The target is a YdhG-like domain-containing protein.

Target sequence: MNPSERIDQQIAALNDWRGHMMTRLRKLILEADPDITEEWKWETAVWSHQGLVCAVGAFKQTIKMNFFQGAFLEDPQKLFNAGLDAKKTRAIDFREGHTVDESALKDLIRAAVAHNSGGKRG

Starting nanobody, numbered sequentially along its chain: EVQLVESGGGLVQPGGSLTLSCAASGFTISNFNPAWYRQAPGKKRELVAYIDIAGDTDYMKSVKGRFTISRDNAKNSVYLQMNSLRAEDTAVYYCAAERFLSDLVYWGQGTLVTVSS

Backbone model:
Amino acid sequence: MNPSERIDQQIAALNDWRGHMMTRLRKLILEADPDITEEWKWETAVWSHQGLVCAVGAFKQTIKMNFFQGAFLEDPQKLFNAGLDAKKTRAIDFREGHTVDESALKDLIRAAVAHNSGGKRG
Amino acid sequence: EVQLVESGGGLVQPGGSLTLSCAASGFTISNFNPAWYRQAPGKKRELVAYIDIAGDTDYMKSVKGRFTISRDNAKNSVYLQMNSLRAEDTAVYYCAAERFLSDLVYWGQGTLVTVSS
């Protein structure tokens, strides 16, 4: 089963707002850059572009979007709200009813892509 | 079936060393963040050490510099090297495996470490 099919299965198993949120986040990730690829790593949905960009996981009352290099990104709209003391990563916790600033989120994803491409390789 | 099995606990003198081992079966430890917790009598269980998915380690203040968490993915195992043991390290130690970006946590049954002269 390829990574996109595994992500489809995970979303389908979430018969509540979390499935809808994962679908919405996935769409925004893929819209941010046409060269982003979907991966299935650590039994988790992961997106990459010349390295790890982000991952999305489901908790009982939260969808968490993890940015592997988030500590190095500018976040002018202050979207990161979790893992703020972490060395390299940052995260966004979405709860039921959370309003997604789609434009700001796509900009953050593009910043992560740019970090992988133009900054530090490896 | 999923299991985490700890071993290596026992009685040790202050200043001594022990190595705790944790063997995983029924799942692949490399997909998880391994951790060690401990619980002393009458106290809440507390996080001792963990390895995140990136391989970065973190420790509770009182054990940093004395304890080392490691894993061997080929053996599907996790270890805790405990050096310079003190009486306050006496506790039941539990191996745990926390799945990346998930509520899923597997627990071992625990192994007793007693530090006494």
């Amino acid at each position: 089963m390829n990574p996109s099919e595994r992500i489809d299965q995970q979303i389908a198993a979430l018969n509540d707002w979390r499935g809808h949120m994962m679908t919405r986040l996935r769409k925004l990730i893929l819209e941010a850059d046409p060269d982003i690829t979907e991966e299935w790593k650590w039994e988790t949905a992961v997106w990459s572009h010349q390295g790890l960009v982000c991952a999305v996981g489901a908790f009982k009352q939260t969808i968490k979007m993890n940015f592997f290099q988030g500590a190095f990104l500018e976040d002018p709209q202050k979207l990161f709200n979790a893992g703020l003391d972490a060395k390299k990563t940052r995260a966004i916790d979405f709860r039921e009813g959370h309003t997604v600033d789609e434009s700001a989120l796509k900009d953050l994803i593009r910043a992560a892509v740019a970090h992988n491409s133009g900054g530090k390789r490896g | 079936e999923v299991q985490l099995v700890e071993s290596g606990g026992g009685l040790v003198q202050p200043g001594g060393s022990l190595t705790l081992s944790c063997a995983a079966s029924g799942f692949t430890i490399s997909n998880f963040n391994p951790a060690w917790y401990r619980q002393a009598p009458g106290k809440k269980r507390e996080l001792v050490a963990y390895i995140d998915i990136a391989g970065d380690t973190d420790y509770m203040k009182s054990v940093k510099g004395r304890f080392t968490i490691s894993r061997d993915n080929a053996k599907n195992s996790v270890y805790l090297q405990m050096n310079s043991l003190r009486a306050e390290d006496t506790a039941v130690y539990y191996c745990a495996a926390e799945r990346f970006l998930s509520d899923l946590v597997y627990w071992g049954q625990g192994t007793l470490v007693t530090v006494s002269s």

All structures and binding outcomes here are computed predictions, not measurements.

Step 1. Claim: the variant with threonine in place of the binder's Val105 binds better than the starting design. Agree or disagree?

Prediction: Disagree; it is about equal. Neither side chain keeps steady contact with the target from this CDR3 position. Elsewhere, binder Asp56 comes against target Lys88, while binder Phe100 loses its backbone hydrogen bond to target Thr44. The starting design remains the current lead.

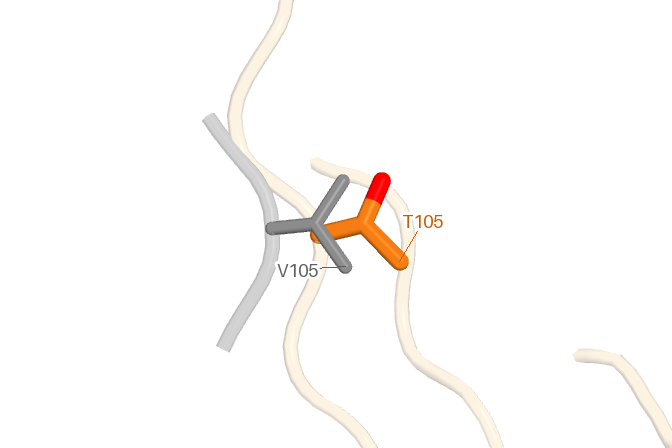
Threonine in place of binder Val105, with the old side chain gray, the new one orange, and no target residue (blue in other close-ups) near enough to draw. Only one of the repeated predictions is pictured each time, with dashes for its possible hydrogen bonds; some don't hold up in repeat predictions, and the text doesn't count them.

Step 2. Does leucine in place of the binder's Phe100 weaken the interaction with the target?

Prediction: Yes, it weakens it greatly. Phe100, in CDR3, rests against target Trp42, Thr44, Ala55 and Phe68 and makes a backbone hydrogen bond to Thr44. With leucine, the binder cannot be placed reliably. This partly aromatic patch probably needs a broad, flat ring, and Phe100 stays.

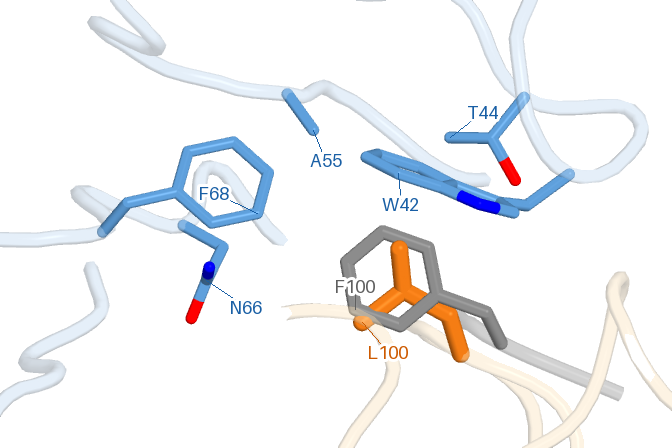
Leucine in place of binder Phe100, with target Trp42, Thr44, Ala55 and Phe68.

Step 3. Does tryptophan in place of the binder's Ser102 bring about stronger binding than that of the current lead?

Prediction: No, binding weakens sharply. Ser102, in CDR3, only grazes target Ala58 and Phe59, yet the tryptophan variant finds no dependable binding position. There may be too little room for so large a ring, so serine is retained.

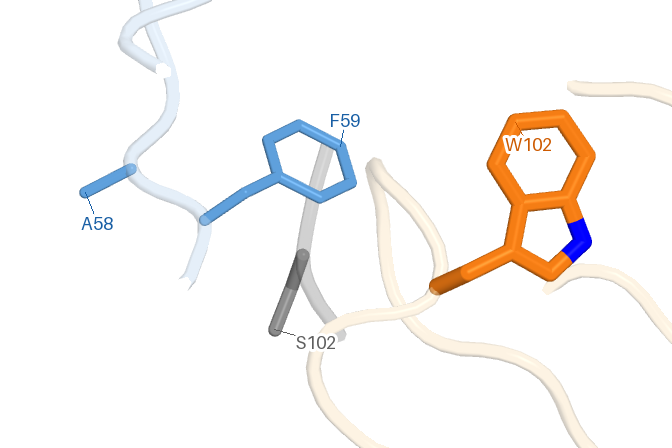
Tryptophan in place of binder Ser102, overlaid on the earlier design's pose beside target Ala58 and Phe59.

Step 4. Claim: the variant with lysine in place of the binder's Arg99 is a better binder than the current lead. Agree or disagree?

Prediction: Agree, it binds better. Arg99, in CDR3, forms a salt bridge with target Glu43. Lysine preserves the bridge and also lies against the glutamate, perhaps because its slimmer tip allows a closer fit. Lys99 joins the current lead.

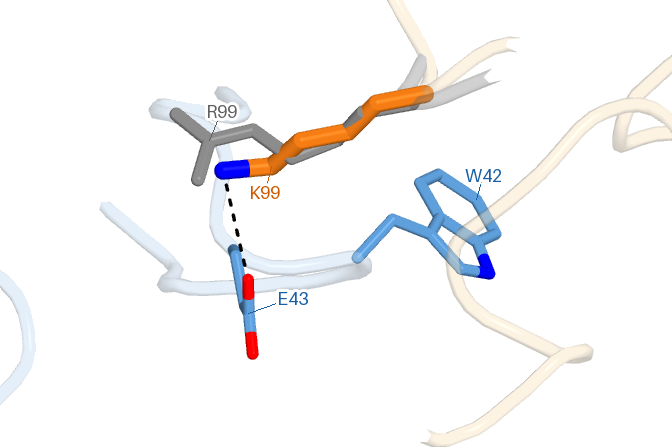
Lysine in place of binder Arg99, with target Trp42 and Glu43.

Step 5. Does tryptophan in place of the binder's Leu101 weaken the interaction?

Prediction: Yes, severely. Leu101 reaches from CDR3 onto the target's strands, touching Thr44, Ala55, Val56, Gly57, Lys64 and Asn66. Tryptophan leaves the binder's placement uncertain, suggesting that its rigid double ring is too bulky for this site. The swap is dropped.

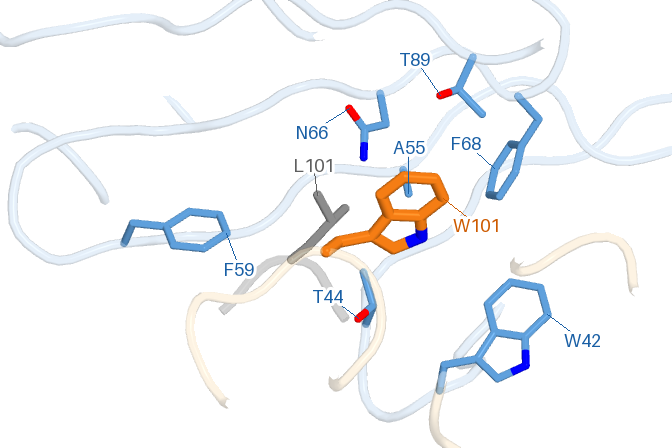
Tryptophan in place of binder Leu101, with target residues including Thr44, Ala55, Phe59 and Asn66.

Step 6. With Lys99 now in the binder, does leucine in place of its Phe100 bring about stronger binding?

Prediction: No, binding is again far weaker. In the current lead, Phe100 still meets target Trp42, Thr44, Ala55 and Phe68, though without the backbone hydrogen bond. Leucine yields no trustworthy complex, which points to the ring's packing as the important feature. Phe100 is kept.

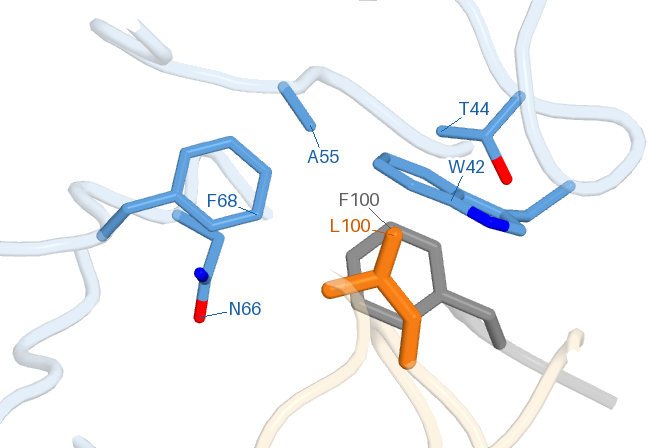
Leucine in place of binder Phe100, near target Trp42, Thr44, Ala55, Asn66 and Phe68.

Step 7. Claim: glutamine in place of the binder's Asp103 makes a better binder than the current lead. Agree or disagree?

Prediction: Disagree; it binds worse. Asp103, in CDR3, leans on target Phe59 and hydrogen-bonds to the backbone of target Lys60. Glutamine keeps the Phe59 contact but loses the bond, possibly because its longer, neutral side chain is poorly placed to accept it. Aspartate stays.

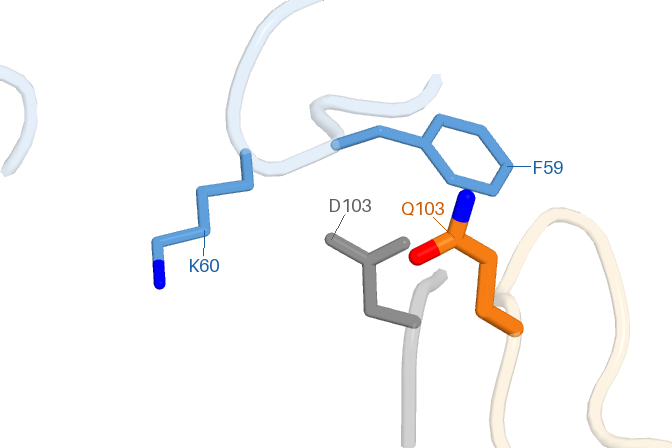
Glutamine in place of binder Asp103, with target Phe59 and Lys60.

Step 8. Does methionine in place of the binder's Asp103 weaken the interaction?

Prediction: Yes, it weakens it. Like glutamine, methionine touches target Phe59 but gives up the hydrogen bond to the Lys60 backbone. Together, these swaps suggest that packing alone cannot replace that polar anchor. The current lead is unchanged.

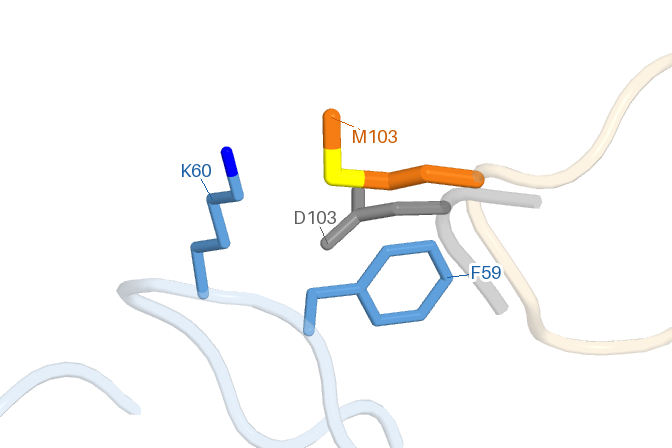
Methionine in place of binder Asp103, with target Phe59 and Lys60.

Step 9. Does glycine in place of the binder's Ser30 bring about stronger binding?

Prediction: No; binding roughly matches the current lead. Serine and glycine alike only brush target Trp42 from this CDR1 position, so the serine hydroxyl appears to contribute little. The swap is not carried forward.

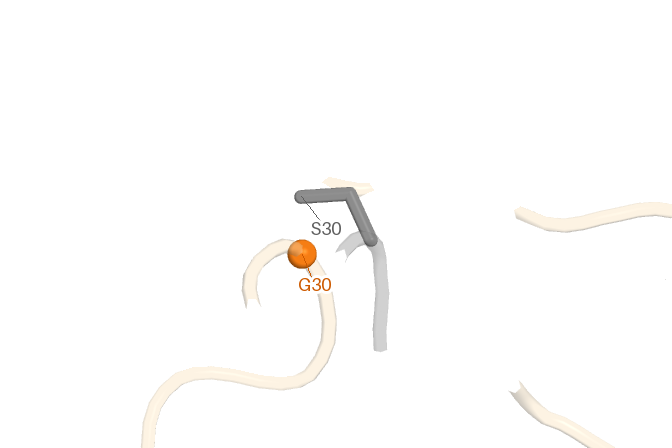
Glycine in place of binder Ser30, with no target residue close enough to draw.

Step 10. Claim: the variant with tyrosine in place of the binder's Leu101 outperforms the current lead. Agree or disagree?

Prediction: Disagree; it binds far worse. Tyrosine still contacts target Thr44, Ala55, Gly57 and Asn66, and adds a hydrogen bond to Asn66, but loses touch with Val56 and Lys64. The new bond apparently cannot make up for the ring's poorer fit. Leu101 remains.

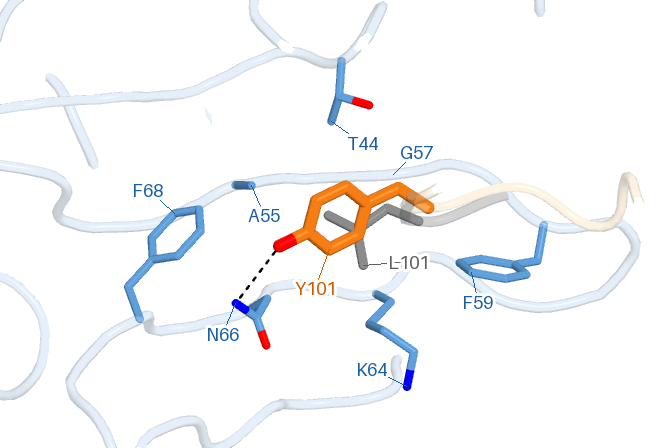
Tyrosine in place of binder Leu101, with target Thr44, Ala55, Gly57, Lys64 and Asn66.

Step 11. Does arginine in place of the binder's Ser30 weaken the interaction?

Prediction: No, the interaction tightens. Arginine makes only glancing contact with target Trp42, just as serine does, so the contacts do not explain the gain. Arg30 enters the current lead alongside Lys99.

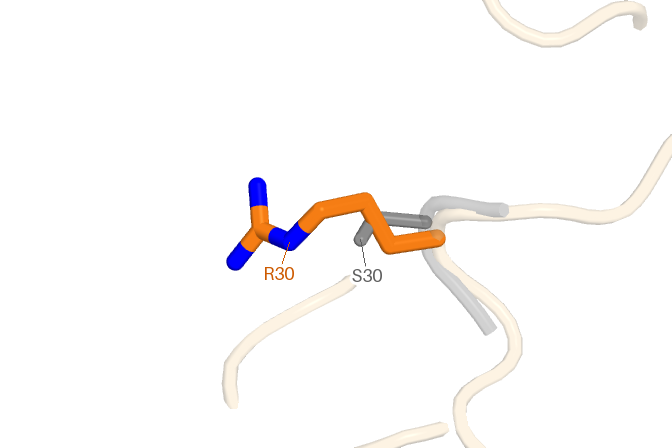
Arginine in place of binder Ser30, with no target residue within drawing range.

Step 12. Does alanine in place of the binder's Leu101 bring about stronger binding?

Prediction: No, binding weakens greatly. Leucine's broad contact with the target's strands gives way to a complex with no reliable arrangement. A lone methyl group probably leaves the site underfilled, so too little bulk seems to hurt here as well as too much. Leucine is kept.

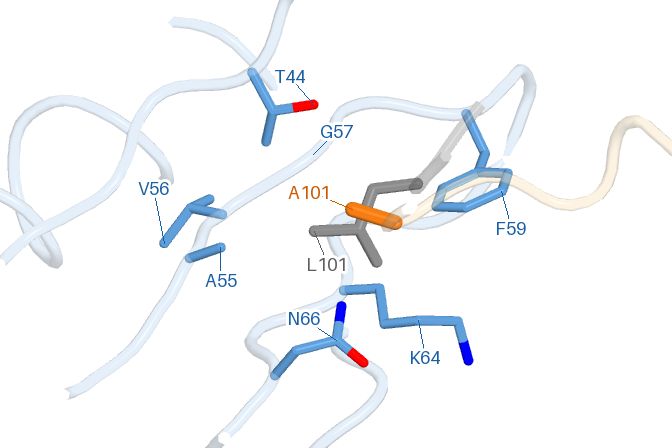
Alanine in place of binder Leu101, with target Thr44, Ala55, Val56, Gly57, Lys64 and Asn66.

Step 13. Claim: leucine in place of the binder's Ala54 makes a better binder than the current lead. Agree or disagree?

Prediction: Agree, it binds better. Ala54, in CDR2, has no lasting contact with the target, whereas leucine reaches target Trp42 and Leu52. Binder Thr57 also gains a backbone hydrogen bond to target Lys87. The longer side chain likely buries more hydrophobic surface and may help seat the loop. Leu54 joins Arg30 and Lys99 in the current lead.

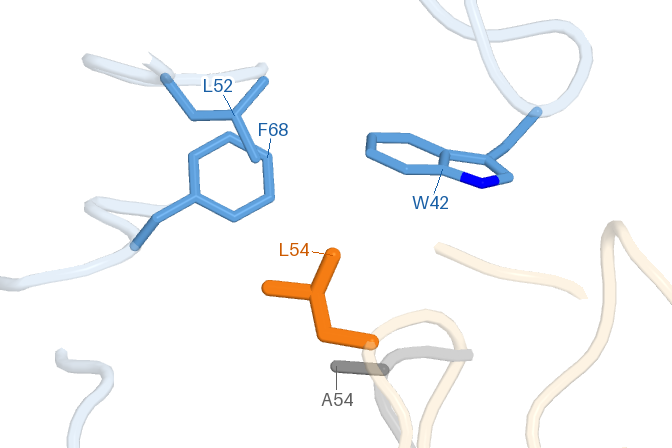
Leucine in place of binder Ala54, with target Trp42, Leu52 and Phe68.

Step 14. Does tyrosine in place of the binder's Phe100 weaken the interaction?

Prediction: No, the interaction is essentially unaffected. Tyrosine preserves the ring's contacts with target Trp42, Thr44, Ala55 and Phe68 and adds a hydrogen bond to Asn66. That bond may only repay the cost of taking the hydroxyl out of water. The current lead keeps Phe100.

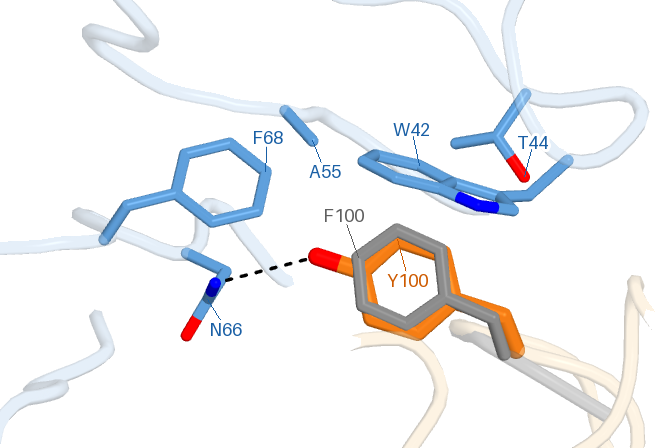
Tyrosine in place of binder Phe100, with target Trp42, Thr44, Ala55, Asn66 and Phe68.

Step 15. Does valine in place of the binder's Ile53 bring about stronger binding?

Prediction: No; binding is about level with the current lead. Both branched side chains sit against target Trp42 from CDR2, so isoleucine's extra carbon seems dispensable. Ile53 stays.

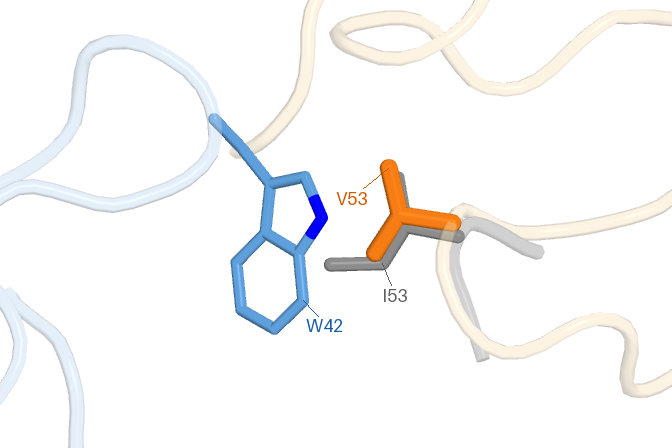
Valine in place of binder Ile53, beside target Trp42.

Step 16. Claim: the variant with isoleucine in place of the binder's Leu101 is a better binder than the current lead. Agree or disagree?

Prediction: Disagree; it binds worse. Isoleucine holds on to target Ala55, Gly57, Lys64 and Asn66 and picks up Phe59, but loses Thr44 and Val56. The backbone hydrogen bond between binder Thr57 and target Lys87 also disappears. Since leucine and isoleucine are the same size, the position of the branch probably matters. The swap is dropped.

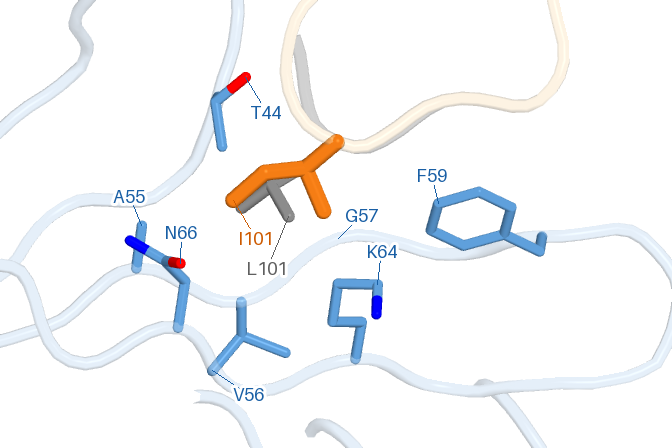
Isoleucine in place of binder Leu101, with target Thr44, Ala55, Val56, Gly57, Phe59, Lys64 and Asn66.

The best design overall carries arginine in place of Ser30, leucine in place of Ala54 and lysine in place of Arg99. It is predicted to bind far better than the starting nanobody, and its interface is modelled with confidence.

Final sequence: EVQLVESGGGLVQPGGSLTLSCAASGFTIRNFNPAWYRQAPGKKRELVAYIDILGDTDYMKSVKGRFTISRDNAKNSVYLQMNSLRAEDTAVYYCAAEKFLSDLVYWGQGTLVTVSS

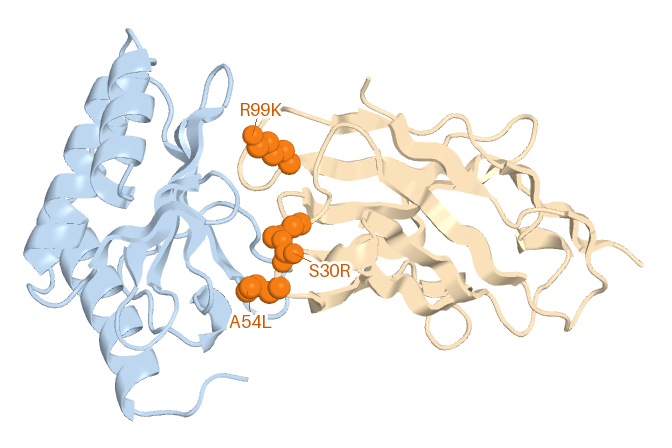
The whole final complex, with the target pale blue, the binder pale orange and the side chains that differ from the start as orange spheres.

The predictions favor a binder whose CDR3 fits closely against the target's strands. Binder position 100 wants an aromatic ring, phenylalanine or tyrosine, against target Trp42, Thr44, Ala55 and Phe68. Position 101 prefers leucine to every alternative tried. Polar contacts flank this core: binder Lys99 pairs with target Glu43, and binder Asp103 hydrogen-bonds to the backbone of target Lys60.

In CDR2, the predictions favor hydrophobic side chains around target Trp42: isoleucine or valine at binder position 53, and leucine at 54, which also reaches target Leu52. In the final model, binder Asn31, Asp56 and Thr57 add polar links to target Glu43, Lys88 and Lys87, respectively, though no swap tests them directly. Arginine is favored at binder position 30, for no evident structural reason.

The binder swaps to avoid, by these predictions, are leucine at 100, a ring or a smaller or differently branched side chain at 101, bulky tryptophan at 102, and replacements at 103 that give up the hydrogen bond to the target's backbone.